# Reshaping a nanobody against a bacterial MIP18 family-like domain

The target is a bacterial MIP18 family-like domain-containing protein, possibly just one domain of it. Every structure here is predicted, and every verdict on binding is computed from those structures rather than measured.

Target sequence: MKLREKIIQRLKEVIDPETLVDVVSMGLIKNLNVTEEGNVSLEFQPSSSVCPLALPLALDIENALKTLSEIRDLSVTIRDHQMAVELNRYLKKERE

Starting nanobody: QVQLQESGGGLVQAGGSLRLSCAASGSTSSIFVMGWYRQAPGKEREFVAGILVLGLPLYADSVKGRFTISRDNDTVYLQMNSLKPEDTAVYYCAAFTWKRGSPGSITEYWGQGTQVTVSS

Predicted structure:
Amino acid sequence: MKLREKIIQRLKEVIDPETLVDVVSMGLIKNLNVTEEGNVSLEFQPSSSVCPLALPLALDIENALKTLSEIRDLSVTIRDHQMAVELNRYLKKERE
Amino acid sequence: QVQLQESGGGLVQAGGSLRLSCAASGSTSSIFVMGWYRQAPGKEREFVAGILVLGLPLYADSVKGRFTISRDNDTVYLQMNSLKPEDTAVYYCAAFTWKRGSPGSITEYWGQGTQVTVSS
């Protein structure tokens, strides 16, 4: 199975607790890019600009993908959220 | 495992103020956000305000500038100023816990609700 397909299948395991639907089926994963070198980037667009669960869901997305050894570098960015700048700063800090 | 105790609701004239409180007890160490939702009769429950880790506040557009959320330990306060009849609803305190994993899990806890009625 190709890495892009593995990523999509793993992300279907991340469930939004308010809808009980996975983040892929809800359309919350945007601009997924996967290079042959294993560099992966994606944007997470929460269901609303005030979603209180944006940070833990973004962390769940990161943690799910970190189990895929083919990923050399991973970048998950929150978009279209009232606190996107602050939450992305926190998310980057947690990676370090 | 988490219990939420709300207080501060009541009847107030338009333009008035109320302050809601929500105290969390039990296994509170994994709470990553606390906040308020409201539900008017015949409408879906909607987000009002929340306070995230590091004290980051979130506000629905309909209350921004009028409501202020704050937190002192495991108690969250919602100061509601310039109240309008449209703010009439049952207000529910909510707390969300996150258990780290791959994927992690989020658990929701809700208070019993407190009625806010704003008369014109």

Numbering is sequential along each chain. The nanobody's CDR3 lies across the target's Pro56 and Asp60, with Trp98 and the Gly104 backbone both hydrogen-bonding to Asp60. CDR1 touches target Pro52 and Pro56, CDR2 reaches from target His81 to Tyr90, and framework Tyr37 hydrogen-bonds to target Glu18. This design is the current lead until a mutant overtakes it.

## 1. What do Pro57→Asp and Ile106→Pro do?

Predicted affinity is lower. In CDR3, Ile106 rests against target Pro17, Leu53, Pro56 and Leu57, while the binder's Pro57 only grazes the target. The mutant cannot be placed reliably, so lost hydrophobic packing is only a plausible cause.

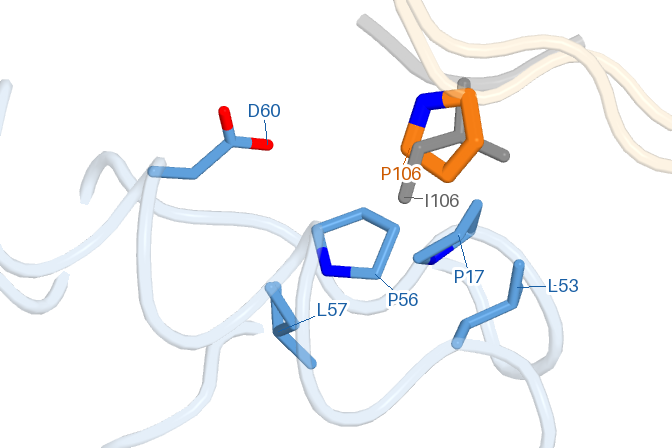
Ile106→Pro near target Pro17, Leu53, Pro56 and Leu57, with the old side chain gray, the new one orange and target residues blue. The close-ups each come from a single predicted structure, whose polar contacts are dashed; the discussion ignores those that don't recur across predictions.

## 2. How does CDR2 take Leu58→Thr and Tyr59→Phe?

The mutant is predicted to bind worse. Leu58 contacts target Pro52, His81, Gln82 and Met83, whereas the smaller, polar threonine hardly reaches the surface. The backbone hydrogen bond from binder position 59 to target Gln82 also disappears. Either loss could matter.

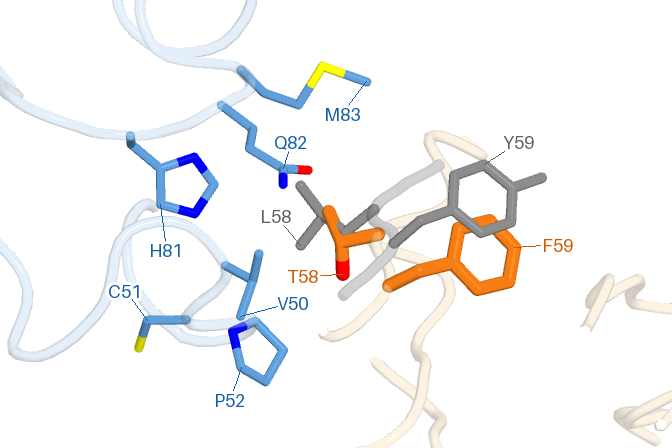
Leu58→Thr and Tyr59→Phe beside target Val50, Pro52, His81, Gln82 and Met83.

## 3. What follows from Gly101→Leu and Ser102→Met?

The pair is predicted to be neutral, and the lead stays. Leucine, like glycine, just brushes target Asn63. Methionine gives up serine's hydrogen bond to that residue's backbone, and binder Trp98 loses packing against target Asp60. This stretch of CDR3 seems to tolerate larger side chains.

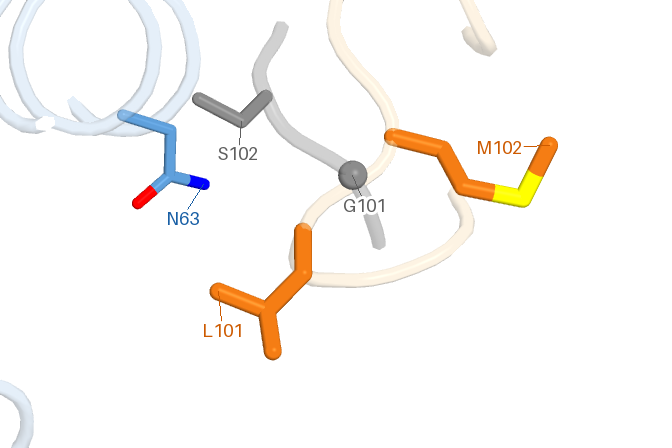
Gly101→Leu and Ser102→Met near target Asn63, with the old binder overlaid on the new pose.

## 4. What about Phe96→Leu with Pro103→Glu?

This combination is predicted to be deleterious. In the lead's CDR3, Phe96 meets target Leu53 and Pro103 meets target Glu13. A glutamate there might be repelled, but the mutant's pose is too uncertain to tell.

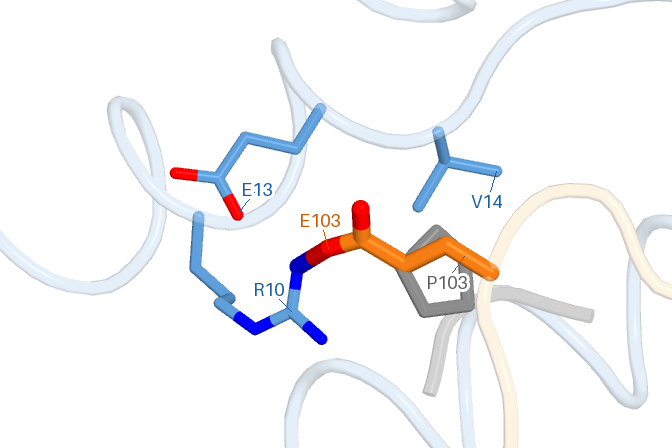
Pro103→Glu near target Arg10, Glu13 and Val14.

## 5. How do Val53→Pro and Ser105→Thr fare?

Predicted affinity is higher, making this the current lead. Binder position 53 trades target Tyr90 for Leu55, while position 105 still only skims target Asp60. Binder Leu52 gains target Met83, and the Ser102 backbone hydrogen-bonds to target Arg10. Proline may set CDR2 in a favorable shape, though its effect is not isolated.

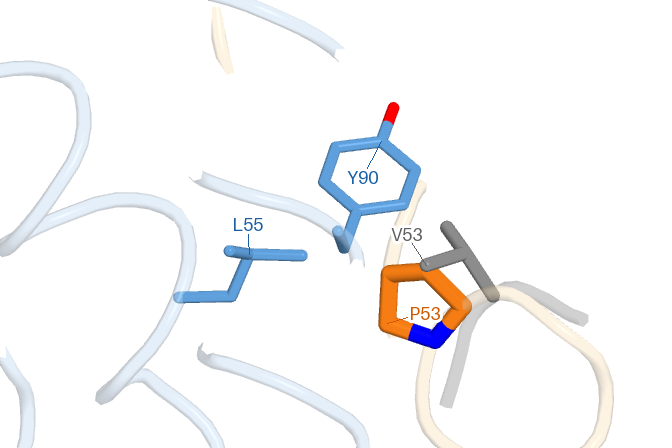
Val53→Pro with target Leu55 and Tyr90.

## 6. What happens with Leu58→Tyr and Ser102→Pro?

Binding is predicted to be worse. Tyrosine keeps target Val50 and adds Met83, but lets go of Pro52, His81 and Gln82. Proline, which has no backbone NH, loses the bond to target Arg10. Binder Tyr37 also loses its bond to target Glu18, and binder Glu108 approaches that like charge, suggesting a shifted fit.

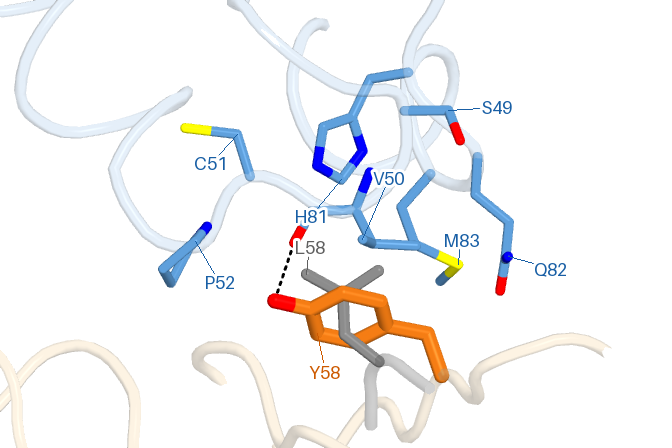
Leu58→Tyr among target Val50, Pro52, His81, Gln82 and Met83.

## 7. Where do Leu56→Val and Gly104→His take the design?

Predicted affinity is much lower. The shorter valine keeps target Met83 but not Glu86. Histidine forfeits glycine's backbone bond to target Asp60 and finds no steady partner, and binder Ser102 loses its bond to target Arg10. The loop may need glycine's small size or flexibility here.

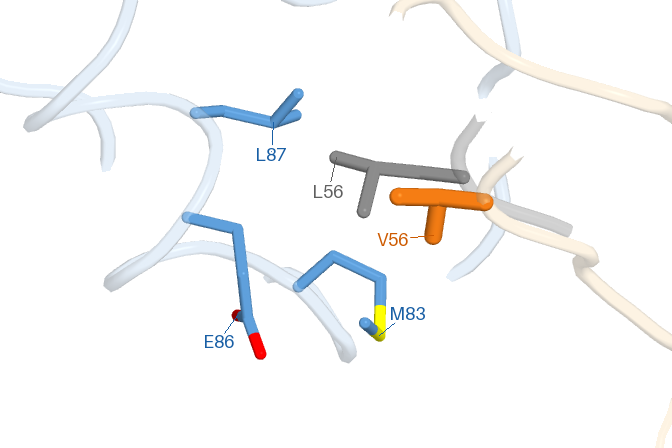
Leu56→Val near target Met83, Glu86 and Leu87.

## 8. What is the effect of Leu56→Pro and Tyr59→His?

They are predicted to be strongly deleterious. Proline touches target Tyr90 instead of Met83 and Glu86, and histidine loses the backbone bond to target Gln82. Binder Leu52 and Leu58 also shed contacts, so CDR2 appears to be displaced.

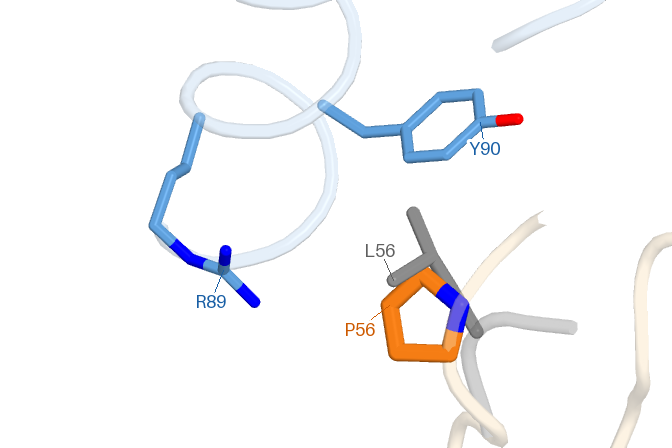
Leu56→Pro near target Arg89 and Tyr90, with the old binder overlaid on the new pose.

## 9. What comes of Phe32→Trp and Pro57→Thr?

The mutant is predicted to bind better and becomes the current lead. In CDR1, phenylalanine touches target Pro56, whereas the larger tryptophan spans Leu55, Leu59 and Tyr90. Binder position 57 stays at the fringe, so broader hydrophobic coverage by tryptophan is the likelier explanation.

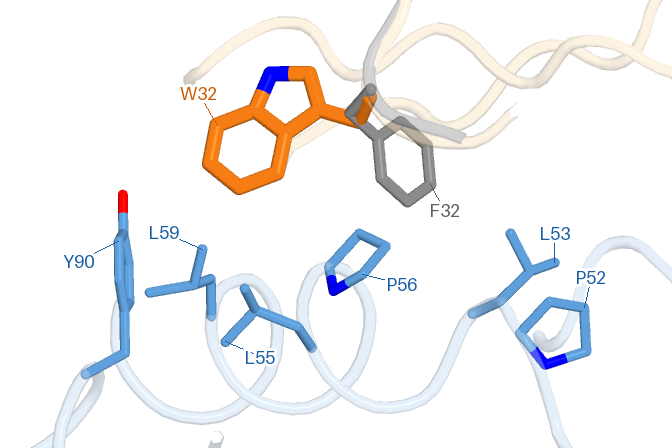
Phe32→Trp among target Leu55, Pro56, Leu59 and Tyr90.

## 10. How about Val33→Ile with Glu108→Ala?

These replacements are predicted to be beneficial, and both are carried forward. With one extra carbon, isoleucine extends valine's contact with target Pro52 to Leu53 and Pro56, apparently filling the space better. Alanine makes no steady contact, though removing an acid that skirts target Pro17, next to Glu18, could also help.

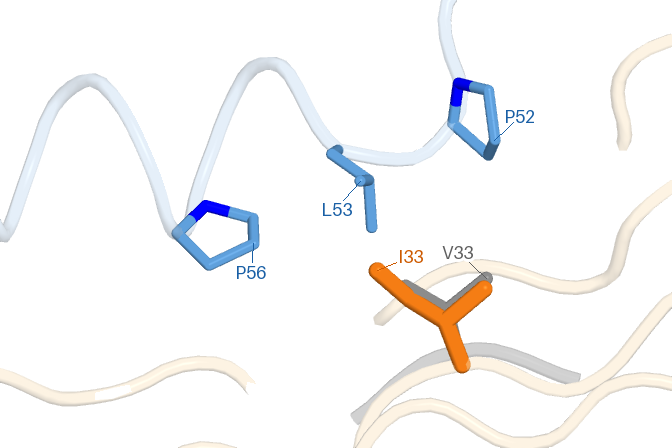
Val33→Ile against target Pro52, Leu53 and Pro56.

## 11. What do Ser102→Leu and Thr105→Tyr bring?

Predicted affinity is about the same, so neither is kept. Where serine now only grazes the target, leucine packs against its Asn63 and Thr67 and makes a backbone bond to its Arg10. Tyrosine, like threonine, hardly meets target Asp60. The added contacts do not explain the unchanged result.

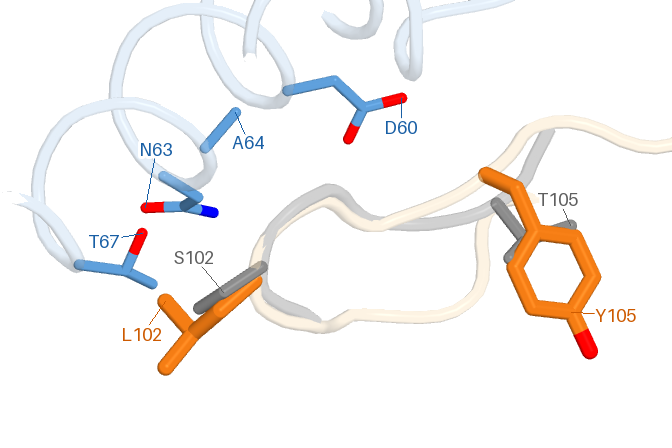
Ser102→Leu and Thr105→Tyr near target Asp60, Asn63, Ala64 and Thr67.

## 12. How does the lead respond to Ile33→Thr and Thr97→Glu?

It is predicted to bind worse. Threonine gives up isoleucine's packing and only brushes target Pro52, while binder position 97 has no steady contact either way. A new salt bridge from binder Arg100 to target Glu94 apparently fails to offset the lost hydrophobic fit.

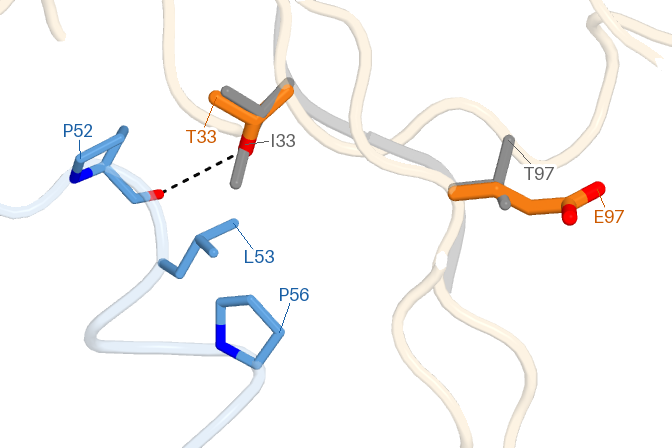
Ile33→Thr and Thr97→Glu, shown with target Pro52, Leu53 and Pro56.

## 13. And if the replacements are Ile33→Leu and Pro103→Lys?

Predicted affinity is far lower. Leucine matches isoleucine in size but branches differently, and retains only target Pro52. Proline nestles among target Glu13, Val14, Asp60 and Ala64, whereas lysine holds no steady contact despite the nearby acids. Shape may count for more than charge here.

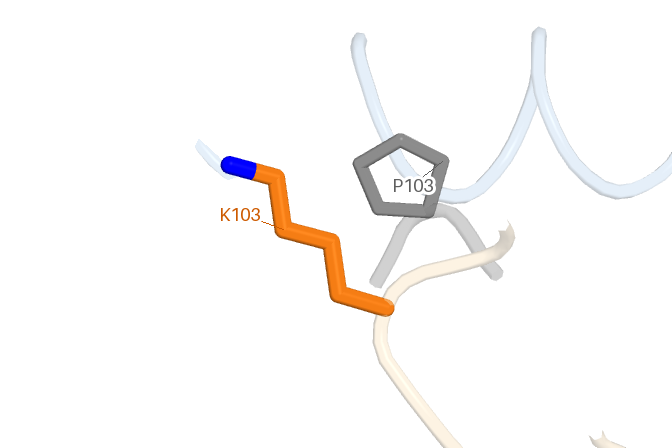
Pro103→Lys, with the old binder overlaid on the new pose and no target residue close enough to draw.

## 14. What results from Phe96→Leu and Ile106→Thr?

The pair is predicted to be highly deleterious. In the lead, Phe96 covers target Leu53, and Ile106 covers target Pro17, Pro56 and Leu57. Both replacements reduce nonpolar bulk, a possible cause, but no dependable pose emerges to check it.

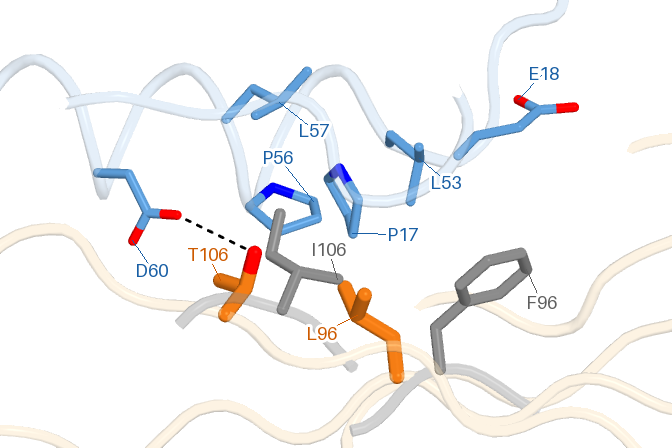
Phe96→Leu and Ile106→Thr near target Pro17, Glu18, Leu53, Pro56 and Leu57.

## 15. What do Leu52→Val and Thr57→Ile change?

Predicted affinity rises, and this becomes the current lead. Valine keeps leucine's contact with target Pro52, and isoleucine, like threonine, merely skims target Met83. The gains lie elsewhere: binder Leu54 picks up target Leu55, which binder Trp32 releases, and binder Phe96 adds target Pro17 and Glu18. The nanobody may be settling differently.

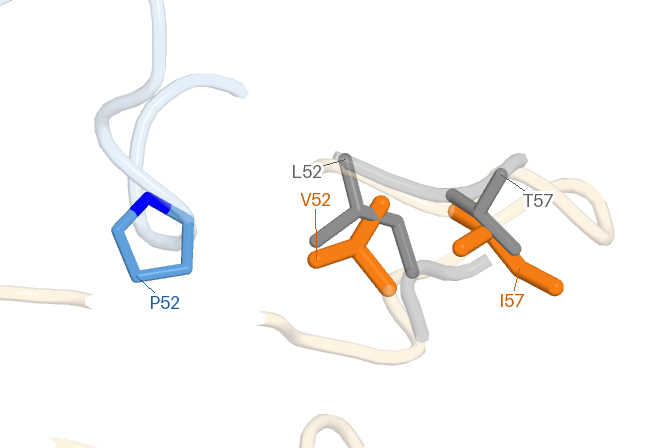
Leu52→Val and Thr57→Ile, shown with target Pro52.

## 16. How do Leu54→Ala and Gly104→Tyr turn out?

The mutant is predicted to bind much worse. Alanine keeps target Tyr90 but loses Leu55. Tyrosine hydrogen-bonds to target Glu13 and packs against it and Val14, yet CDR3's backbone bonds to target Asp60, Asn63 and Arg10 all vanish. The ring probably pushes the loop out of place.

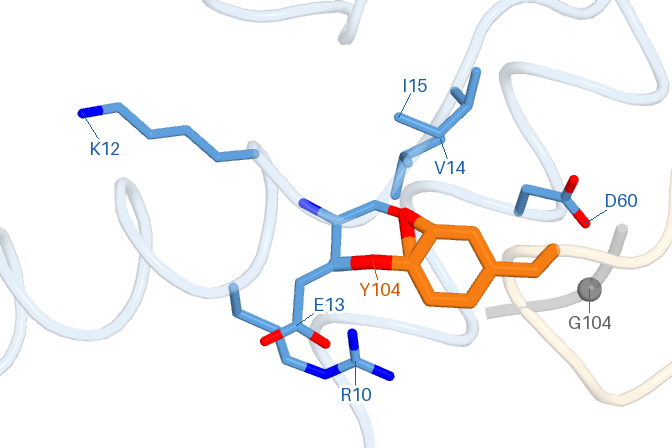
Gly104→Tyr near target Arg10, Glu13, Val14 and Asp60.

## 17. What happens with Leu58→Trp and Gly104→Asp?

Predicted affinity drops sharply. Tryptophan keeps target His81 and Met83, adds Val50 and Pro52, and hydrogen-bonds to the Val50 backbone, but binder residues 52 to 54 lose packing. Aspartate bonds to target Asn63 while replacing glycine's bond to Asp60 with a like-charge encounter. Both crowding and repulsion may contribute.

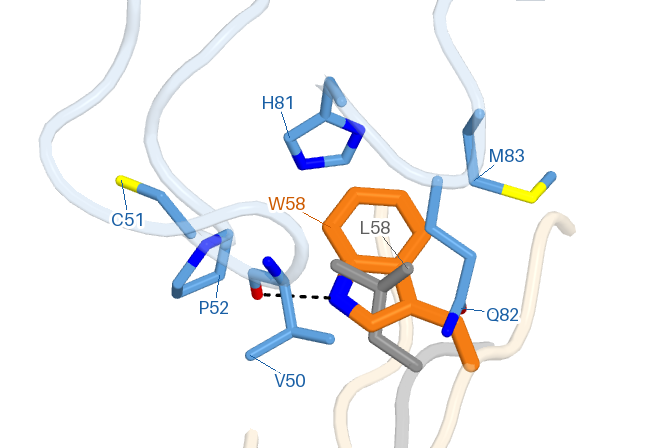
Leu58→Trp among target Val50, Pro52, His81 and Met83.

## Which design comes out best?

Mutant 15 does, with a confidently modelled interface and far higher predicted affinity than the start. It carries Phe32→Trp, Val33→Ile, Leu52→Val, Val53→Pro, Pro57→Ile, Ser105→Thr and Glu108→Ala.

Final nanobody: QVQLQESGGGLVQAGGSLRLSCAASGSTSSIWIMGWYRQAPGKEREFVAGIVPLGLILYADSVKGRFTISRDNDTVYLQMNSLKPEDTAVYYCAAFTWKRGSPGTITAYWGQGTQVTVSS

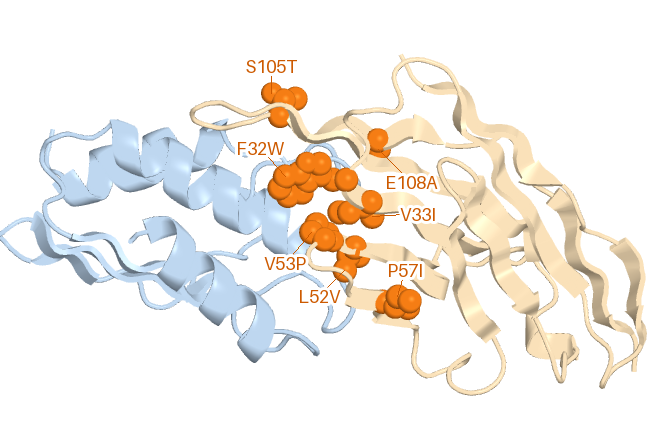
The final complex, with the target pale blue, the binder pale orange and side chains that differ from the start as orange spheres.

## What does this target want from a binder?

Replacements came in pairs, so single-position preferences are inferences. The predictions favor close hydrophobic coverage of target Pro52, Leu53, Leu55, Pro56, Leu57 and Leu59. The binder supplies it with aromatics at 32, 47, 96 and 98, isoleucines at 33 and 106, and Val52, Pro53 and Leu54. Leucines at binder positions 56 and 58 suit target Met83.

They also favor a CDR3 that keeps Pro103 and Gly104 and hydrogen-bonds to target Asp60, Asn63 and Arg10, with binder Tyr37 bonding to target Glu18. Binder positions 101, 102 and 105 appear to accept larger side chains.

The predictions disfavor mutants that add a side chain at binder position 104, charge 103, put proline at 102, shrink 54, 96 or 106, or replace Ile33, Leu56, Leu58 or Tyr59. Extra contacts do not seem to pay when they unseat a loop.